# Side-chain changes in a minibinder against a bacterial HEPN domain-containing protein

The target was a bacterial HEPN domain-containing protein.

Target sequence: MNEDYGNDLSDYRLNKVKSLADEAKLLFDNRRYDGSVNRSYYAIFSAIRSLLSLLGLDSRKHSGVISYFDRYFVRSGIFDREFSSIAHNSFDVRQASDYQDFYVISEAQAQTQLEHCMKFISEAEEKRSLLLRGEIKLPNVE

Starting binder sequence: MRRDGRGRAERRRAIRAFFRSILRALRAIIRRLRARNNDRFADRIEEIEDRAATAILRRMARLERQ

Predicted complex (target, then binder):
């Protein structure tokens, strides 16, 4: 049972996803690979939080957000296991890029993260639409 | 006089516009920080903005029930 604002919050977060994905592409095209990886991760992260808004779930920790995604959207079968791997890998790559002083993101790594980002947000948008229309049941929150 | 219903709607619209302006200002700060490749600080402001949006949307839902 979602509160009145959960769908509005989901929509707000989804609009951020689109902006972040556009920025990730722009940064990639301009060879700003560390920034592209950051935006790719945040697009995925915001997409997950958009989905969690439908369940009234939130976490102050990024790892908690991904953990809830795994529990309620991957374990349920709504998302294939590949999308858990994408989310965890994107988080790990962004962490290395943002916080390890000598870590260098290659073009190939940034390209992979951008492709994974686009795949993830496309699936998240499609599944969110199906959930809102009631064509897929929302996961039960214990 | 039945002005209360119309006045409430006008107040809600004004409050909503004010809150949207706050969120726009935060998004602009985030954009500037990210343009300067200051992603660490931008990420912190992003969390503040998301919490503000959550609180605003919850408040607006309560006002619509009144």
């Amino acid at each position: 049972m979602n509160e009145d604002y959960g769908n509005d919050l989901s929509d707000y977060r989804l609009n951020k996803v689109k902006s972040l994905a556009d920025e990730a592409k722009l940064l990639f095209d301009n060879r700003r690979y560390d920034g592209s990886v950051n935006r790719s991760y945040y697009a995925i992260f915001s997409a997950i939080r958009s989905l969690l808004s439908l369940l009234g779930l939130d976490s102050r920790k990024h790892s908690g957000v991904i953990s809830y995604f795994d529990r309620y959207f991957v374990r349920s079968g709504i998302f294939d296991r590949e999308f858990s791997s994408i989310a965890h890998n994107s988080f790990d790559v962004r962490q290395a890029s943002d916080y390890q002083d000598f870590y260098v993101i290659s073009e190939a790594q940034a390209q992979t993260q951008l492709e994974h980002c686009m795949k993830f947000i496309s699936e998240a948008e499609e599944k969110r639409s199906l959930l809102l229309r009631g064509e897929i049941k929302l996961p039960n929150v214990e | 006089m039945r002005r209360d219903g119309r006045g409430r709607a006008e107040r809600r619209r004004a409050i909503r516009a004010f809150f949207r302006s706050i969120l726009r200002a935060l998004r602009a700060i985030i954009r500037r920080l990210r343009a300067r490749n200051n992603d660490r600080f931008a990420d912190r402001i992003e969390e503040i903005e998301d919490r503000a949006a959550t609180a605003i949307l919850r408040r607006m839902a309560r006002l619509e029930r009144q």

All structures and binding outcomes described here were computed, and none was measured experimentally.

## The binder's second helix and connecting loop

Arg58→Tyr, in the binder's second helix, was expected to reduce affinity greatly relative to the starting design, the initial reference. Arginine had rested against target Tyr5, whereas the variant could not be placed reliably on the target. A rigid ring may have fitted there less well than a flexible chain.

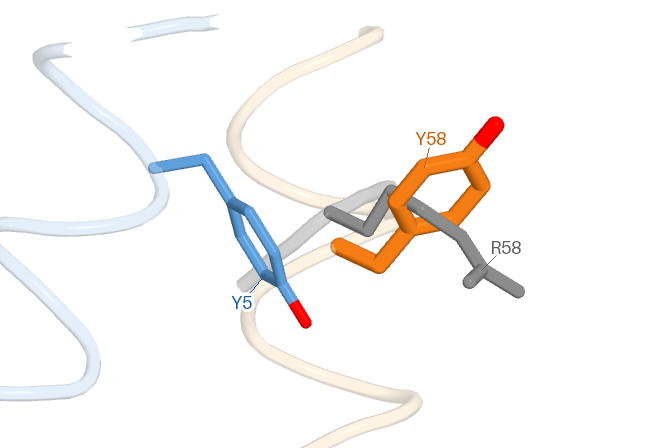
Arg58→Tyr beside target Tyr5, with the old side chain gray, the new one orange and target residues blue, as in all close-ups. In every panel, a dashed line is a polar contact in that particular model; the text counts only contacts that most of the models share.

Arg40→Thr, in the loop, was expected to leave affinity essentially unchanged and was not retained. Arginine had hydrogen-bonded to the backbone of target Asp98 and lain against Tyr99, while threonine made no persistent contact. Those interactions were apparently dispensable.

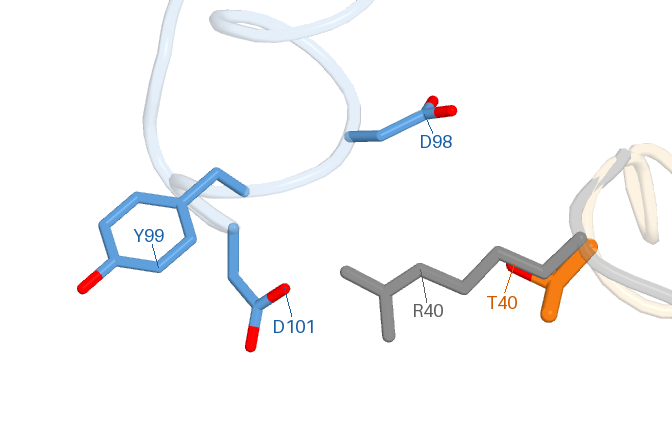
Arg40→Thr with target Asp98, Tyr99 and Asp101.

Combining Arg40→Tyr with Ala53→Gly was predicted to reduce affinity sharply. No dependable binding mode remained, where the reference had used Arg40 at target Asp98 and Tyr99, and Ala53, in the second helix, at target Tyr12. Glycine removes a packing methyl group and tends to destabilize helices, but its effect could not be separated from that of the tyrosine.

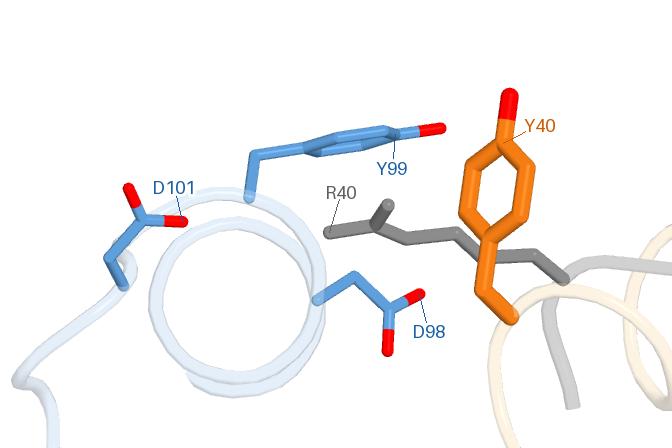
Arg40→Tyr with target Asp98, Tyr99 and Asp101.

Ala53→Met was expected to reduce affinity. Methionine still met target Tyr12, but binder Leu23 and Glu49 no longer packed against that ring, and binder Glu47 lost its hydrogen bond to target His62. The longer side chain probably displaced its neighbours.

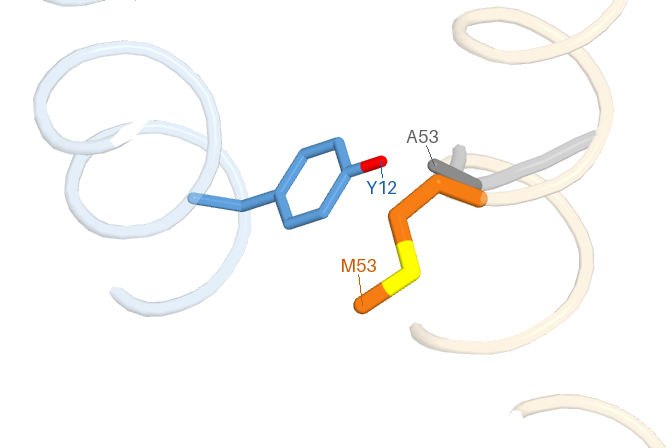
Ala53→Met beside target Tyr12.

The loop change Asp39→Thr was expected to enhance affinity, and this variant became the reference. Aspartate had formed a salt bridge with target Arg39 but also lain near the like-charged Asp98. Threonine kept the packing against target Asn38 and hydrogen-bonded to Asp98, suggesting that a neutral hydroxyl suited this site of mixed charge. Elsewhere, binder Arg16 and Arg34 gained salt bridges to target Asp8 and Glu23, respectively, although some contacts with target Asn38, Tyr42 and Tyr99 were lost.

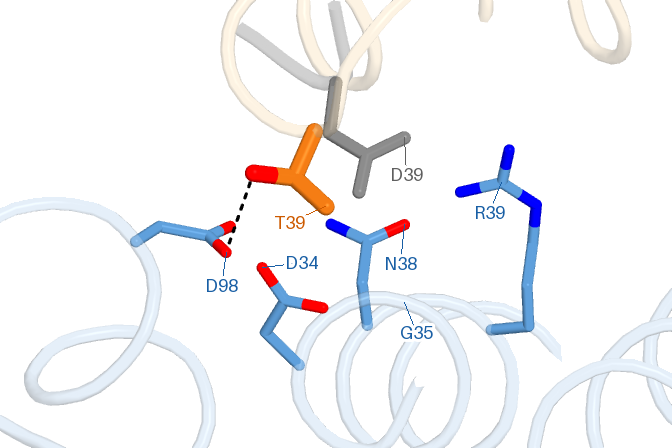
Asp39→Thr with target Asp34, Gly35, Asn38, Arg39 and Asp98.

## Contacts with the target's N-terminal helix

A reduction in affinity was predicted for Met60→Phe, late in the second helix. Methionine had lain against target Asp8, which phenylalanine only grazed. The stiffer ring perhaps followed this surface less closely, and a new hydrogen bond from binder Arg31 to target Ser19 did not compensate.

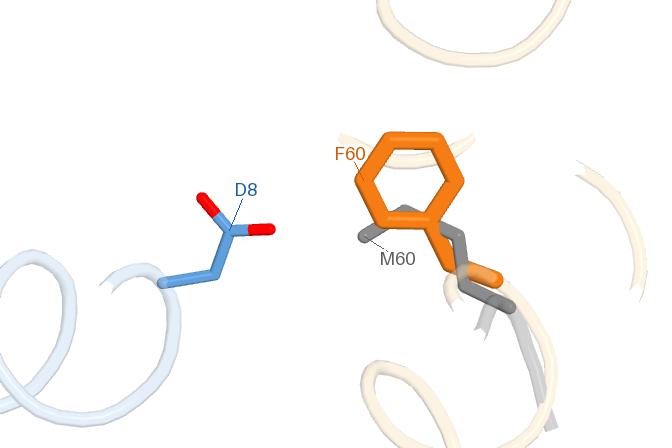
Met60→Phe beside target Asp8.

Leu57→Lys, one turn earlier, was expected to reduce affinity severely. Leucine had nestled among target Tyr5, Asp8 and Leu9, and with lysine the complex had no well-defined arrangement. Despite the nearby aspartate, this site seemed to require a nonpolar side chain.

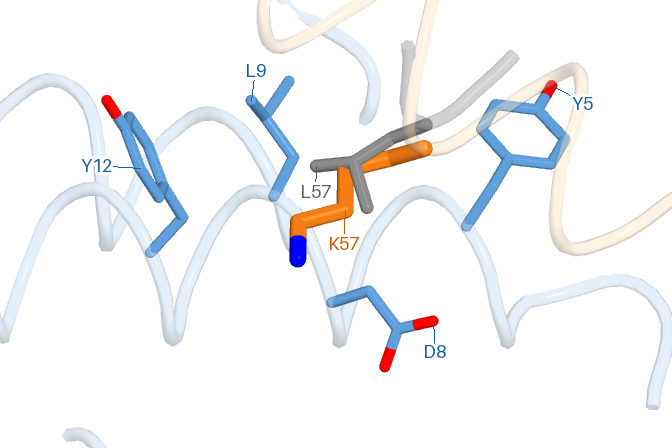
Leu57→Lys with target Tyr5, Asp8, Leu9 and Tyr12.

For Glu49→Met, in the middle of that helix, the expected loss of affinity was large. Glutamate had packed against target Tyr12 and Lys16, hydrogen-bonding to the former and pairing with the charge of the latter. Methionine could supply the packing but not those polar interactions, which may explain why the variant found no reliable position.

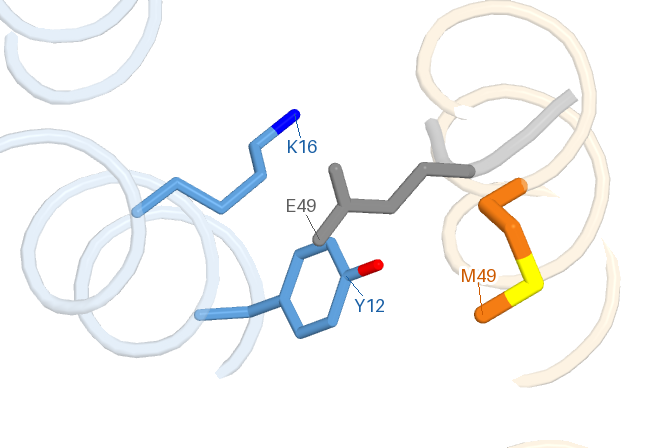
Glu49→Met with target Tyr12 and Lys16.

Thr54→Tyr, also in the second helix, was predicted to reduce affinity substantially. Threonine had contacted target Tyr5 in the reference, but the variant's placement was too uncertain to assign contacts. The aromatic ring may have been difficult to accommodate between the helices.

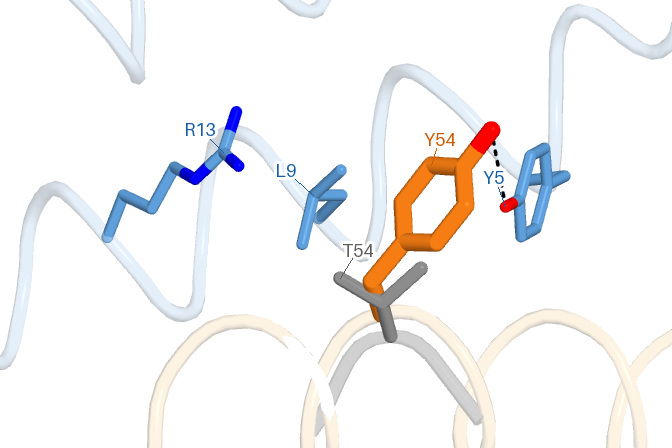
Thr54→Tyr with target Tyr5, Leu9 and Arg13.

With Arg27→Phe, in the first helix, affinity was expected to be enhanced, and the change was carried forward. Arginine had only brushed target Tyr12 and Asn15, whereas phenylalanine packed against both and against Lys16 and Ser19. The ring probably covered this surface better while removing a positive charge near target Lys16. Binder Ala61 also came into contact with target Tyr5.

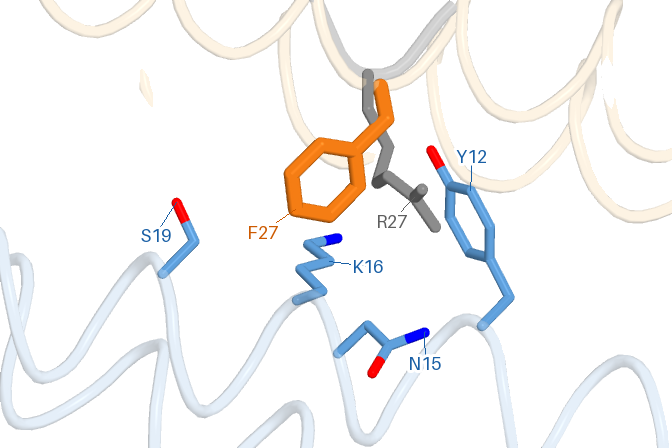
Arg27→Phe with target Tyr12, Asn15, Lys16 and Ser19.

## The binder's first helix and the start of the second

Arg34→Met, late in the first helix, was expected to reduce affinity drastically. Arginine had formed a salt bridge with target Glu23, a hydrogen bond to Ser19 and a backbone-mediated one to Arg39, and had lain against Leu20. The variant yielded no trustworthy complex, suggesting that the polar interactions of arginine outweighed any repulsion from target Arg39.

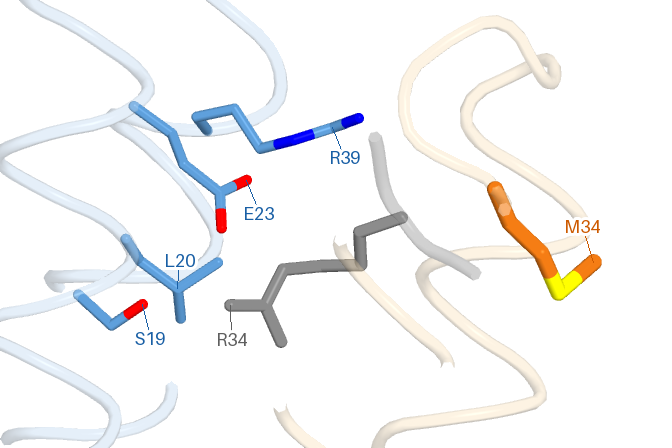
Arg34→Met, overlaid on the reference pose, with target Ser19, Leu20, Glu23 and Arg39.

Ala42→His, early in the second helix, was predicted to reduce affinity. Histidine preserved alanine's contact with target Tyr42, reached Arg39 and hydrogen-bonded to Asn38. However, binder Glu46 lost its packing against target Phe45 and its salt bridge to Arg49, so the added bulk may have disturbed the next helical turn.

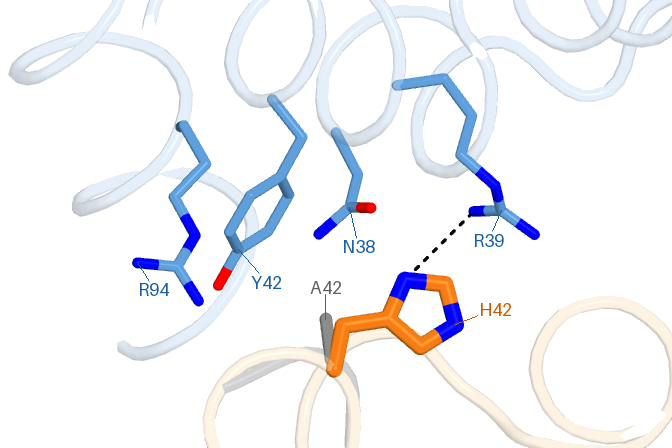
Ala42→His with target Asn38, Arg39, Tyr42 and Arg94.

A steep reduction in affinity was expected from Leu23→His, in the first helix. Leucine had packed against target Tyr12, and the histidine variant could not be positioned with any certainty. A flat, polar ring was presumably a poor substitute for that aliphatic contact.

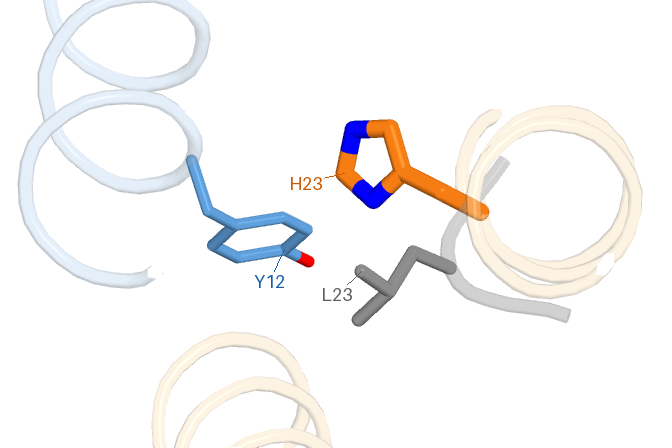
Leu23→His, overlaid on the reference pose, beside target Tyr12.

Together, Ala42→Glu and Thr54→Leu were expected to reduce affinity greatly. Glutamate stayed against target Tyr42 and gained a salt bridge to Arg39, while leucine contacted target Leu9 instead of Tyr5. Meanwhile, binder Arg34 lost its salt bridge to target Glu23 and approached the like-charged Lys16. That rearrangement may have been costly, but it could not be assigned to either change.

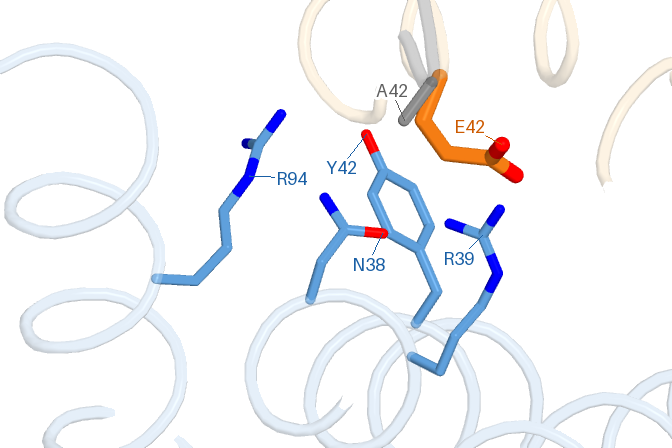
Ala42→Glu with target Asn38, Arg39, Tyr42 and Arg94.

Leu23→Ile was expected to reduce affinity. Both side chains packed against target Tyr12, and the only contact lost was a backbone-mediated hydrogen bond between binder Asp43 and target Tyr42. The contacts explained little here, although isoleucine's branching near the backbone may have fitted the helix less well.

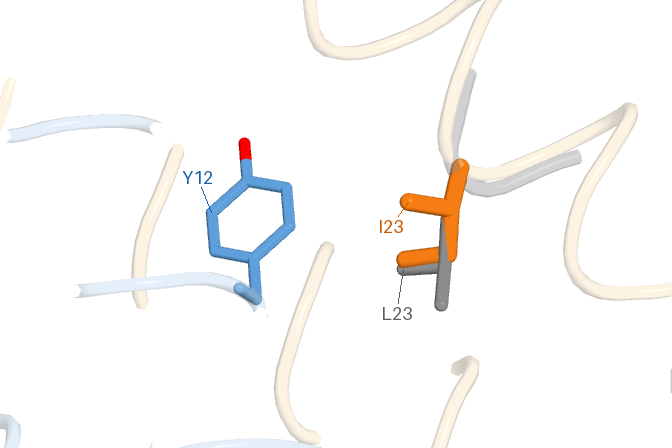
Leu23→Ile beside target Tyr12.

## Charged sites and the surface around target Tyr12

Pairing Arg34→Val with Glu46→Gln was predicted to reduce affinity heavily, and no credible binding mode emerged. The changes removed the charges that had linked binder Arg34 to target Glu23 and binder Glu46, in the second helix, to target Lys16 and Arg49. Replacing Arg34 alone with methionine had already been damaging, so the role of the glutamine remained unresolved.

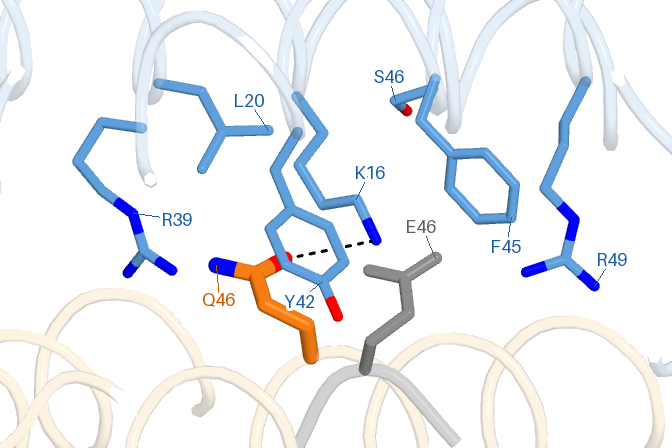
Glu46→Gln with target Lys16, Leu20, Arg39, Tyr42, Phe45, Ser46 and Arg49.

Glu46→Asp with Thr54→Lys was expected to enhance affinity, and the variant became the reference. Aspartate retained the salt bridges to target Lys16 and Arg49 and the packing against Tyr42, but not against Phe45. Lysine contacted target Leu9 rather than Tyr5 and formed a salt bridge with Asp58, despite lying near the positive Arg13 and Arg49. Binder Arg12 also paired with target Asp4, and binder Asn38 gained a backbone-mediated hydrogen bond to target Arg39, while the Asp43 hydrogen bond to target Tyr42 through the backbone and the Ala61 contact with target Tyr5 lapsed. The new charge pairs may have helped, but neither change was tested alone.

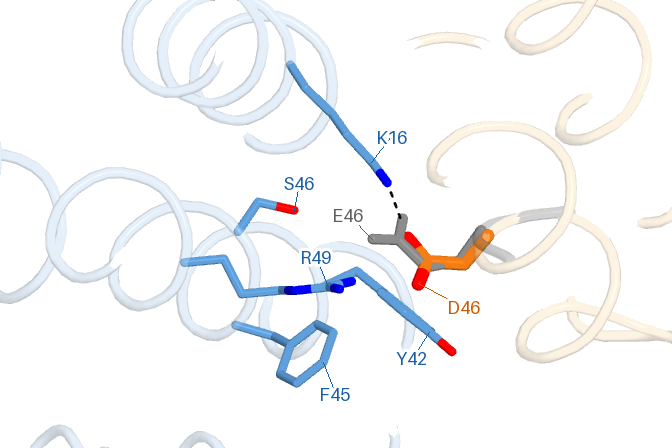
Glu46→Asp with target Lys16, Tyr42, Phe45, Ser46 and Arg49.

Leu26→Met, in the first helix, was expected to have no appreciable effect on affinity and was not kept. Methionine packed against target Tyr12, which leucine had scarcely reached, and binder Met60 contacted target Asp8. Further packing around an already covered tyrosine apparently added little.

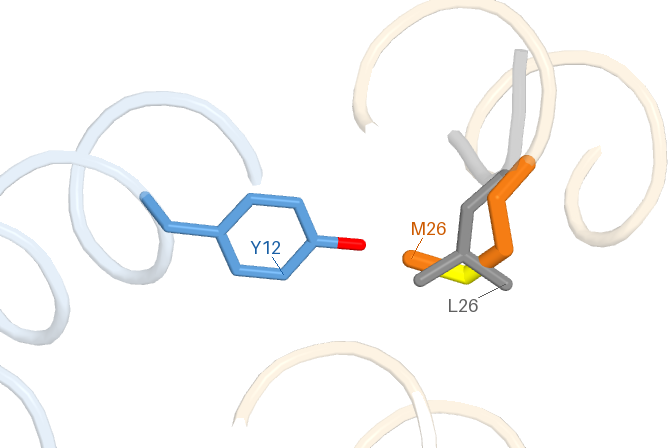
Leu26→Met beside target Tyr12.

## The interface as a whole

The best design carried Arg27→Phe, Asp39→Thr, Glu46→Asp and Thr54→Lys. It had a well-defined modelled interface and was expected to bind with much higher affinity than the starting design.

Final binder sequence: MRRDGRGRAERRRAIRAFFRSILRALFAIIRRLRARNNTRFADRIDEIEDRAAKAILRRMARLERQ

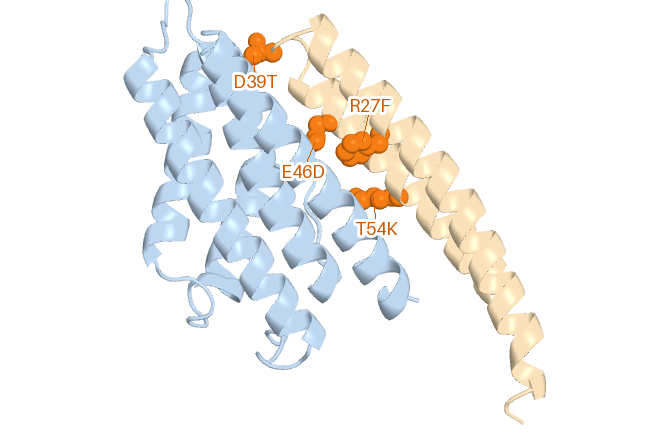
The final complex, with the target pale blue, the binder pale orange and side chains that differ from the start shown as orange spheres.

The predictions favored close, shape-matched packing along the target's N-terminal helix. Target Tyr12 was best served by binder Leu23, Phe27 and a small Ala53, and the patch formed by target Tyr5, Asp8 and Leu9 by a nonpolar Leu57. Flexible Arg58 and Met60 were preferred to the aromatic replacements tried.

Around this packing, the predictions favored complementary charges: binder Glu49 at target Tyr12 and Lys16, an acid at binder position 46 facing target Lys16 and Arg49, and binder Arg34 at target Glu23. Binder Lys54, reaching target Asp58, was supported only in combination with Asp46. In the loop, neutral Thr39 suited the vicinity of target Asp98, whereas binder Arg40 was replaceable by threonine.

The predictions argued against enlarging binder Ala42 or Ala53, placing tyrosine at position 54, putting polar side chains at positions 23 or 57, and removing the charges of Arg34 or Glu49. Added contacts did not by themselves raise expected affinity, particularly when established ones nearby were lost.